# Reading a minibinder's interface with a bacterial HAD family hydrolase

The starting design is a 63-residue, three-helix minibinder that sets its first and third helices against a bacterial HAD family hydrolase.

Target sequence: MTEATRSLNVYFDVDHTLVYTTKDMSSLRPGAHEAMERIKGAGHSIYVWSAGGQLYSERTVERHGLSEWVDGCFDKHPRVDPTPDVIIDDDWYLVEKYGGYCVSQYKEVDESDRELLEIVEKLAERGDL

Starting binder sequence: SRAEDERDDRALREFLARLERKGITDSARVVALAREQFADSPRALRRFLRIWRFVLMELRLAQ

Folding the sequences together gives this model.
Amino acid sequence: MTEATRSLNVYFDVDHTLVYTTKDMSSLRPGAHEAMERIKGAGHSIYVWSAGGQLYSERTVERHGLSEWVDGCFDKHPRVDPTPDVIIDDDWYLVEKYGGYCVSQYKEVDESDRELLEIVEKLAERGDL
Amino acid sequence: SRAEDERDDRALREFLARLERKGITDSARVVALAREQFADSPRALRRFLRIWRFVLMELRLAQ
């Protein structure tokens, strides 16, 4: 019997974390659906936020079919509620501030990228999945 | 590349640390210094400005 697991508030950044975007396209990082499904299935809440604002976050979630997993979308702001427990972001600043996992920048379509699924493995290793 | 990301991260960290040590918090001044610091890397400049946006919000809330 392991220690009790609490529900975590997991925040994903949009650009270079979940998507690669050009002026003509937006491509979802591989494993995003599976990662969110597994995180949500473990009893956690999922949020998406962006310096591009709440509407941009909402449109990205809708465009890539993530709405069934995502509990809310926000502008990146220090007063966001709920307070992040786990940040998934390509920039270190927020990851160091709140805790979480810093991913490499997703800068081109790369179907072999497994970094989002690696986060799921790390959450499982620490007892949160 | 991962190596490019790590080099950018180090440069961004060093620049932020320098601003903190000198007590530079005026947004216009910070943006001007960032444009000089990252003049040859539009990508690094954009990354810095996203972090600075959040830092500036934190500073305003602490007032």

Binder helix 3 supplies most of the contacts. Its Ile51 and Val55 rest against target Tyr93, its Phe54 sits among target residues including Trp49, Pro78 and Leu94, and its far end follows the target's His77–Arg79 loop. Helix 1 covers target Trp92 and pairs charges with target Glu96 and Lys107.

All structures and binding effects here come from computation, not experiment. Each variant makes one binder mutation in the current lead, the best design so far, and is compared with it.

## R47K

Binder Arg47, in helix 3, forms a salt bridge with target Asp91 and touches target Gln105. The predicted verdict on R47K is a gain, and it becomes the current lead.

Lysine hydrogen-bonds to the backbone of target Asp90, while binder Leu16 loses target Trp92 and binder Arg50 loses its bridge to target Asp91. The smaller cationic group may fit this acidic loop better.

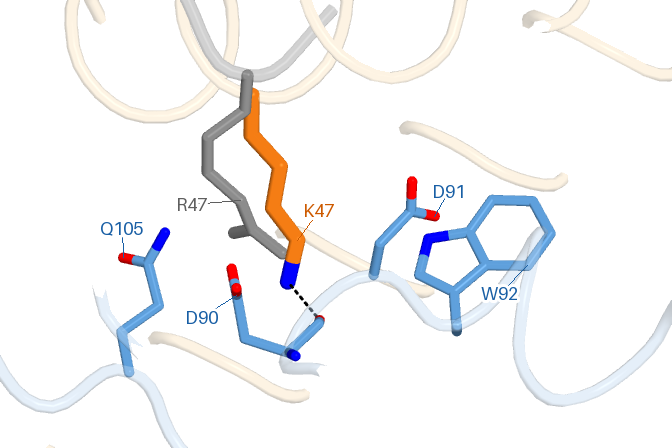
R47K with target Asp90, Asp91, Trp92 and Gln105; the old side chain is gray, the new one orange and target residues blue. Dashes in these pictures mark polar contacts in a single prediction; the discussion ignores those that don't recur across predictions.

## K47Y

Binder Lys47 reaches the backbone of target Asp90. Once K47Y is made, the modelled interaction is severely undermined, so lysine stays.

Tyrosine lies against target Asp91 and Trp92 and hydrogen-bonds to the target backbone, but other contacts disappear, including binder Ile51 with target Trp92. The ring may gain its contacts at its neighbours' expense.

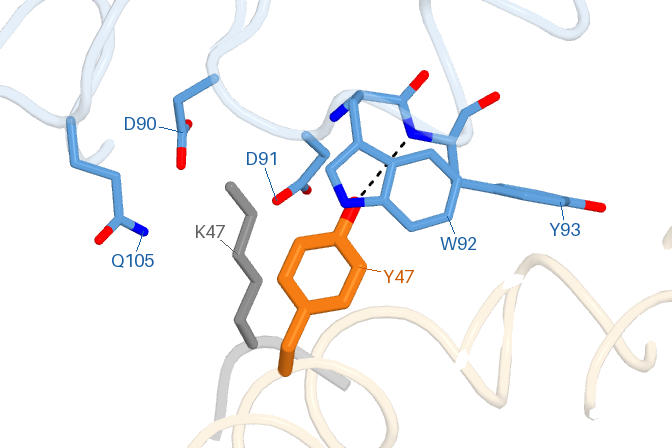
K47Y with target Asp90, Asp91, Trp92 and Tyr93.

## D5N

Binder Asp5, in helix 1, forms a salt bridge with target Lys107. The expected effect of D5N on affinity is strongly detrimental.

Asparagine holds no lasting contact. It is similar in size but neutral, which suggests that the charge matters.

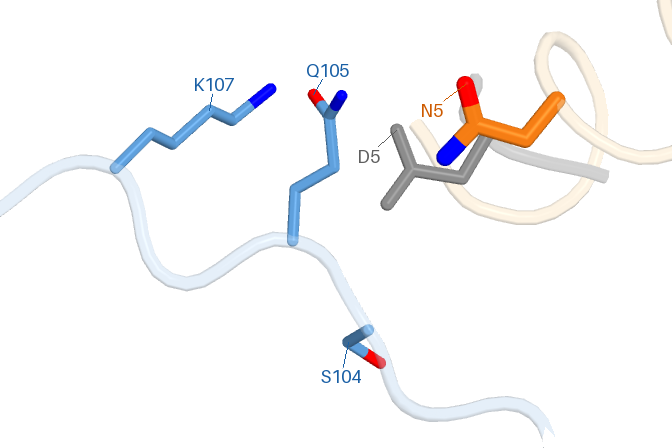
D5N with target Ser104, Gln105 and Lys107.

## L61M

Binder Leu61, near the end of helix 3, rests on target Pro78 and Arg79. Variant L61M shows a large loss in predicted affinity.

Methionine touches the same residues, so the contacts do not explain the loss.

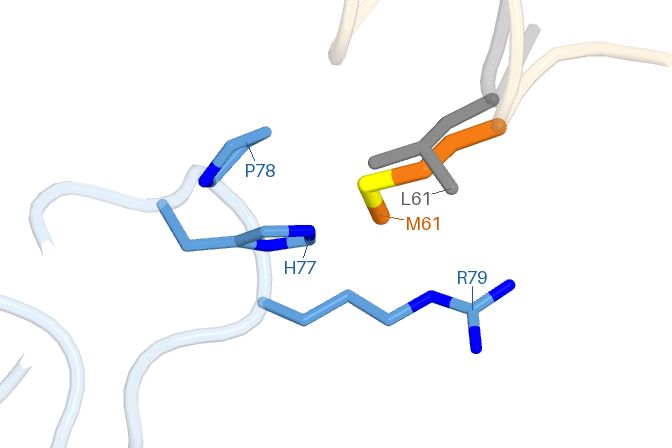
L61M beside target His77, Pro78 and Arg79.

## R53Q

Binder Arg53, in helix 3, touches target Ala51, pairs with target Asp75 and hydrogen-bonds to the backbone of target Lys76. The computed verdict on R53Q is neutral, and arginine stays.

Glutamine keeps none of these contacts. Their net value may be small, since polar groups must shed water to pair.

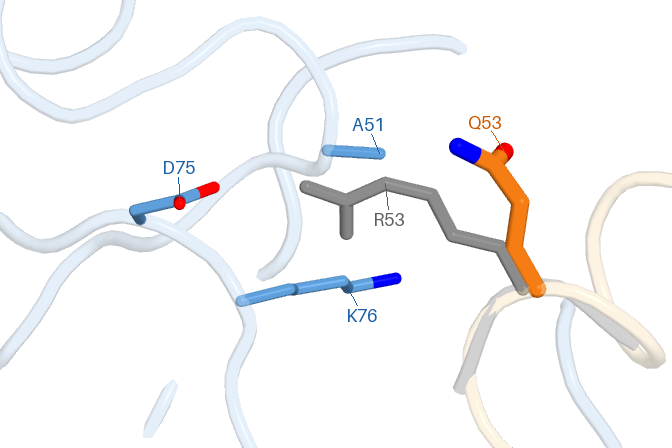
R53Q with target Ala51, Asp75 and Lys76.

## L61G

Binder Leu61 still covers target Pro78 and Arg79. Once L61G removes its side chain, predicted binding is greatly weakened.

Glycine only grazes target Arg79, and binder Leu16 loses target Tyr93. Lost packing and a less stable helix may both contribute; taken with methionine, this suggests a need for leucine's particular shape.

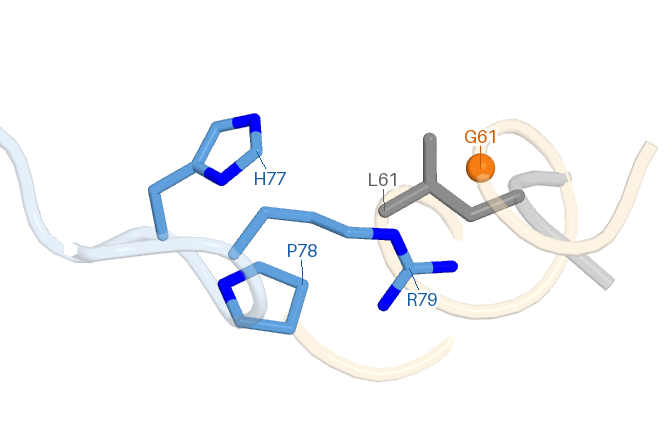
L61G beside target His77, Pro78 and Arg79.

## V55E

Binder Val55, in helix 3, sits against target Tyr93. The predicted effect of V55E on affinity is highly detrimental.

The variant cannot be placed reliably on the target, so its contacts are unknown. Burying a carboxylate against an aromatic ring is a plausible cost.

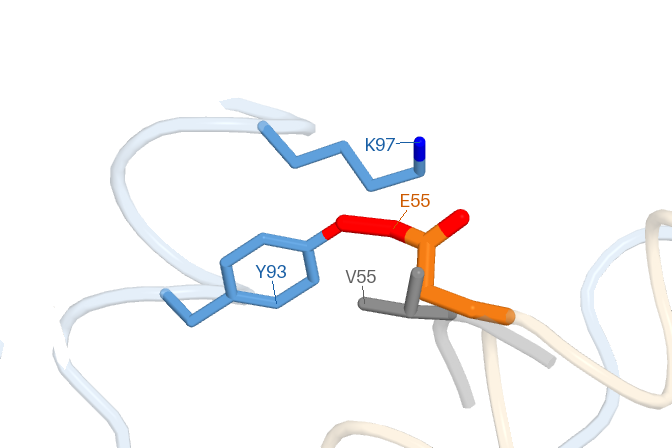
V55E with target Tyr93 and Lys97.

## I51N

Binder Ile51, in helix 3, nestles against target Asp91, Trp92 and Tyr93. Variant I51N gives a large computed loss in affinity.

No dependable bound arrangement emerges. A small polar amide probably cannot replace isoleucine's nonpolar surface against the rings.

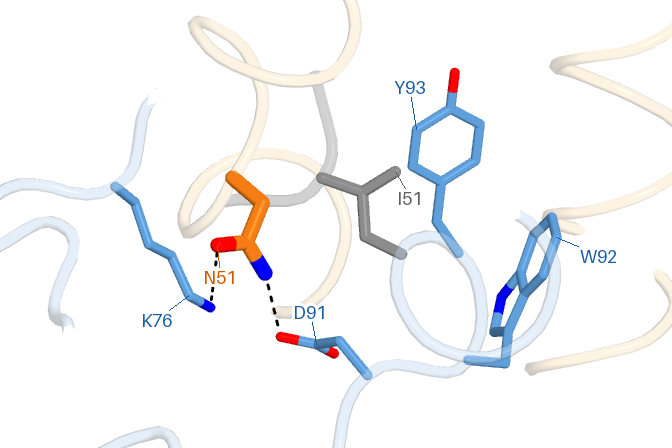
I51N with target Lys76, Asp91, Trp92 and Tyr93.

## I51W

I51W puts a large aromatic side chain where binder Ile51 meets target Asp91, Trp92 and Tyr93. The predicted verdict is a heavy loss.

The binder's placement is again uncertain. Tryptophan may be too bulky, and the two substitutions together suggest that both size and nonpolar character matter.

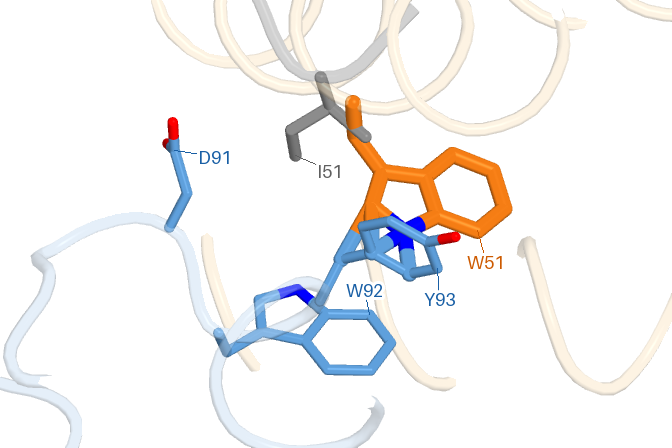
I51W with target Asp91, Trp92 and Tyr93.

## D5P

Binder Asp5 pairs with target Lys107. Once D5P is made, the modelled interaction is weakened.

Proline makes no persistent contact, and binder Leu16 shifts from target Tyr93 to Trp92. As with asparagine, the missing charge is the likely cause, though the contacts leave unclear why proline costs less.

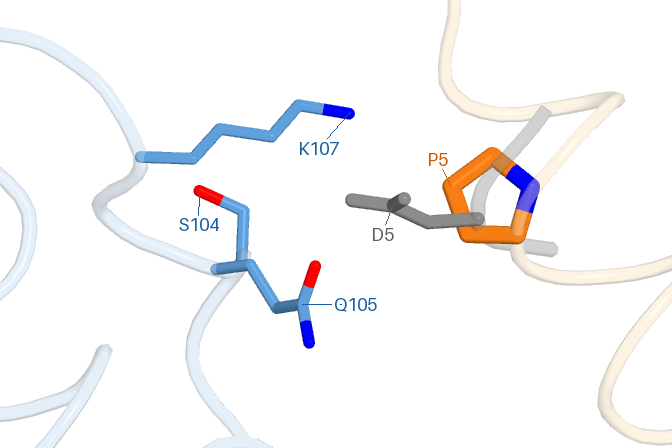
D5P with target Ser104, Gln105 and Lys107.

## K47V

Binder Lys47 donates a hydrogen bond to the backbone of target Asp90. The expected effect of K47V on affinity is sharply detrimental.

Valine finds no stable partner, and contacts rearrange along both binding helices. With tyrosine also disfavored, a flexible, positive side chain seems to suit this acidic neighbourhood.

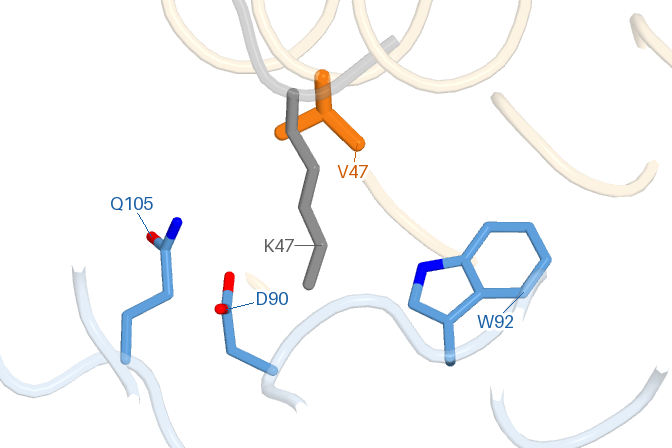
K47V with target Asp90, Trp92 and Gln105.

## E58Y

Binder Glu58, in helix 3, lies against target Pro78, hydrogen-bonds to target Tyr93 and forms a salt bridge with target Lys97. Variant E58Y shows a large drop in predicted affinity.

Its binding geometry is unresolved. Tyrosine cannot keep the charge pair, and its ring may crowd the site.

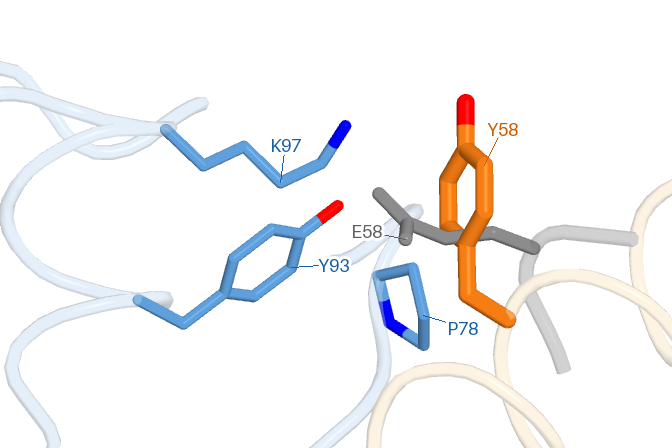
E58Y with target Pro78, Tyr93 and Lys97.

## S27N

Binder Ser27, in helix 2, has no regular contact with the target. The computed verdict on S27N is a gain, and it joins R47K in the current lead.

Asparagine does not engage the target either, so contacts offer no explanation. An effect on the binder's own fold is possible.

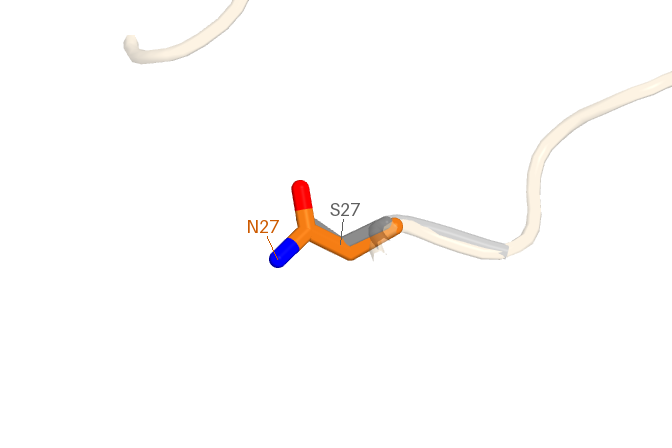
S27N, with no target residue near enough to draw.

## E20R

Binder Glu20, in helix 1, has no consistent partner on the target. Once E20R reverses its charge, the predicted interaction is badly undermined.

Arginine merely brushes target Tyr93. Some contacts form elsewhere, but binder Arg2, Asp5 and Lys47 lose polar links to target Glu115, Gln105 and Asp90, respectively. The reversal may shift how the binder sits.

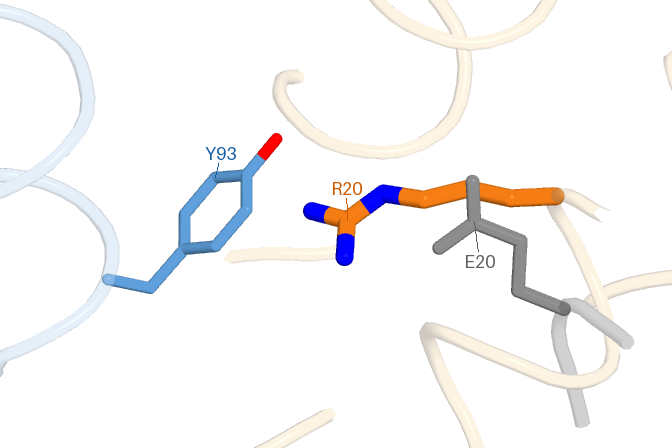
E20R with target Tyr93.

## L12T

Binder Leu12, in helix 1, makes only glancing contact with target Trp92. The expected effect of L12T on affinity is beneficial, and it is carried forward with R47K and S27N.

Threonine hydrogen-bonds to target Trp92, and binder Phe54 gains target Tyr93. Binder Lys47 loses its links to target Asp90, and binder Ile51 leaves target Asp91. A well-placed hydroxyl appears more useful here than marginal nonpolar contact.

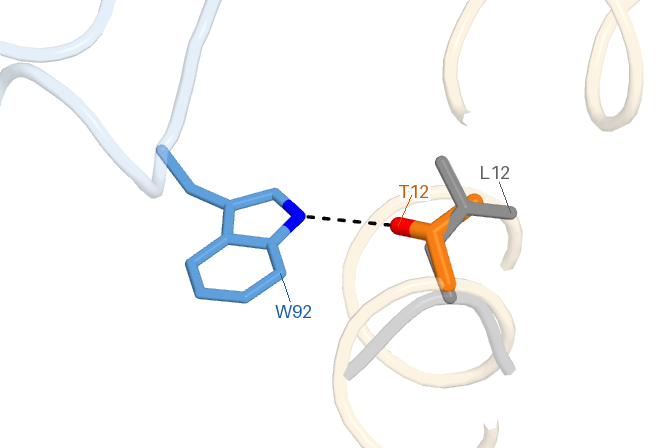
L12T with target Trp92.

## F54D

Binder Phe54, in helix 3, is surrounded by target Trp49, Lys76, His77, Pro78, Tyr93, Leu94 and Lys97. Variant F54D suffers a large loss in computed affinity.

Aspartate keeps only target Leu94 and brings its negative charge near target Asp91. Binder Arg53 and Glu58 also lose polar contacts. An emptied pocket and charge repulsion probably act together.

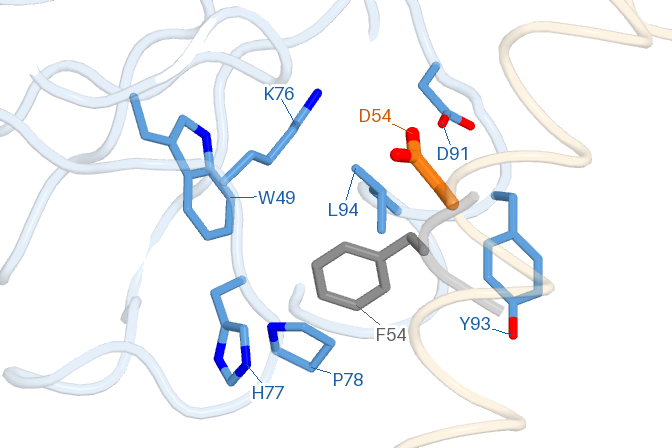
F54D with target Trp49, Lys76, His77, Pro78, Asp91, Tyr93 and Leu94.

## R13E

Binder Arg13, in helix 1, leans on target Trp92 and forms a salt bridge with target Glu96. The predicted verdict on R13E is neutral, so the current lead keeps arginine.

Glutamate still touches target Trp92, although it now sits near the like charge of target Glu96. Packing may matter more than charge here.

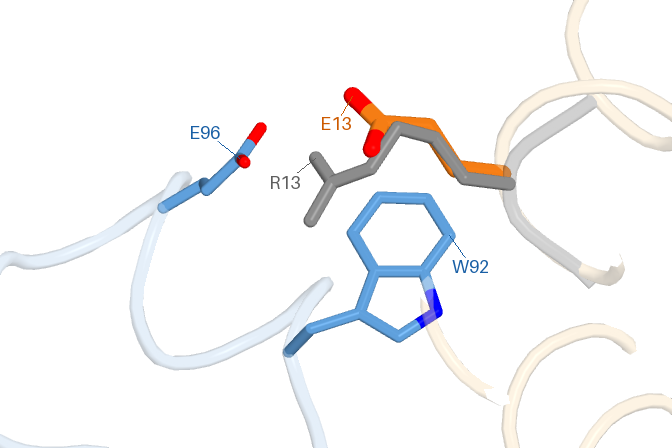
R13E with target Trp92 and Glu96.

## The final design and what the target wants

The best design combines R47K, S27N and L12T. It is predicted to bind far better than the start, with a confidently modelled interface.

Final binder sequence: SRAEDERDDRATREFLARLERKGITDNARVVALAREQFADSPRALRKFLRIWRFVLMELRLAQ

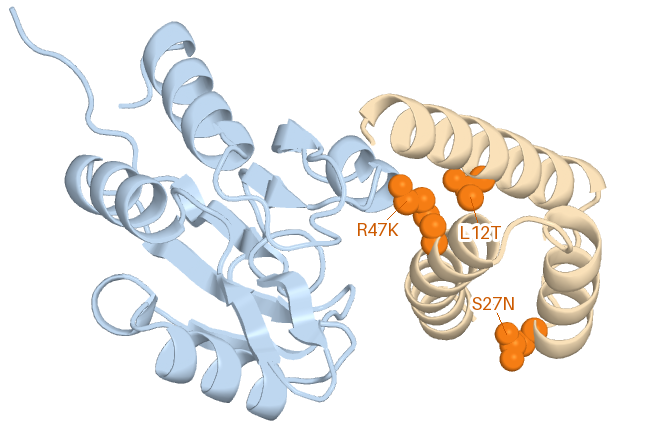
The final complex, with the target pale blue, the binder pale orange and side chains that differ from the start as orange spheres.

The predictions favor a closely fitted nonpolar face on binder helix 3: phenylalanine at 54 in the pocket, isoleucine at 51 against target Trp92 and Tyr93, valine at 55 on target Tyr93, and leucine at 61 over target Pro78 and Arg79.

Around that face, they favor acidic residues at binder positions 5 and 58, opposite target Lys107 and Lys97, and threonine at 12 to hydrogen-bond with target Trp92. Binder Lys47 and Asn27 are preferred although neither holds a lasting target contact in the final model. The salt bridges from binder positions 13 and 53 each appear dispensable.

The predictions argue against acidic residues at binder positions 54 and 55, a small polar or oversized residue at 51, and methionine or glycine at 61. They also disfavor removing the charge at 5, 47 or 58, or reversing it at 20.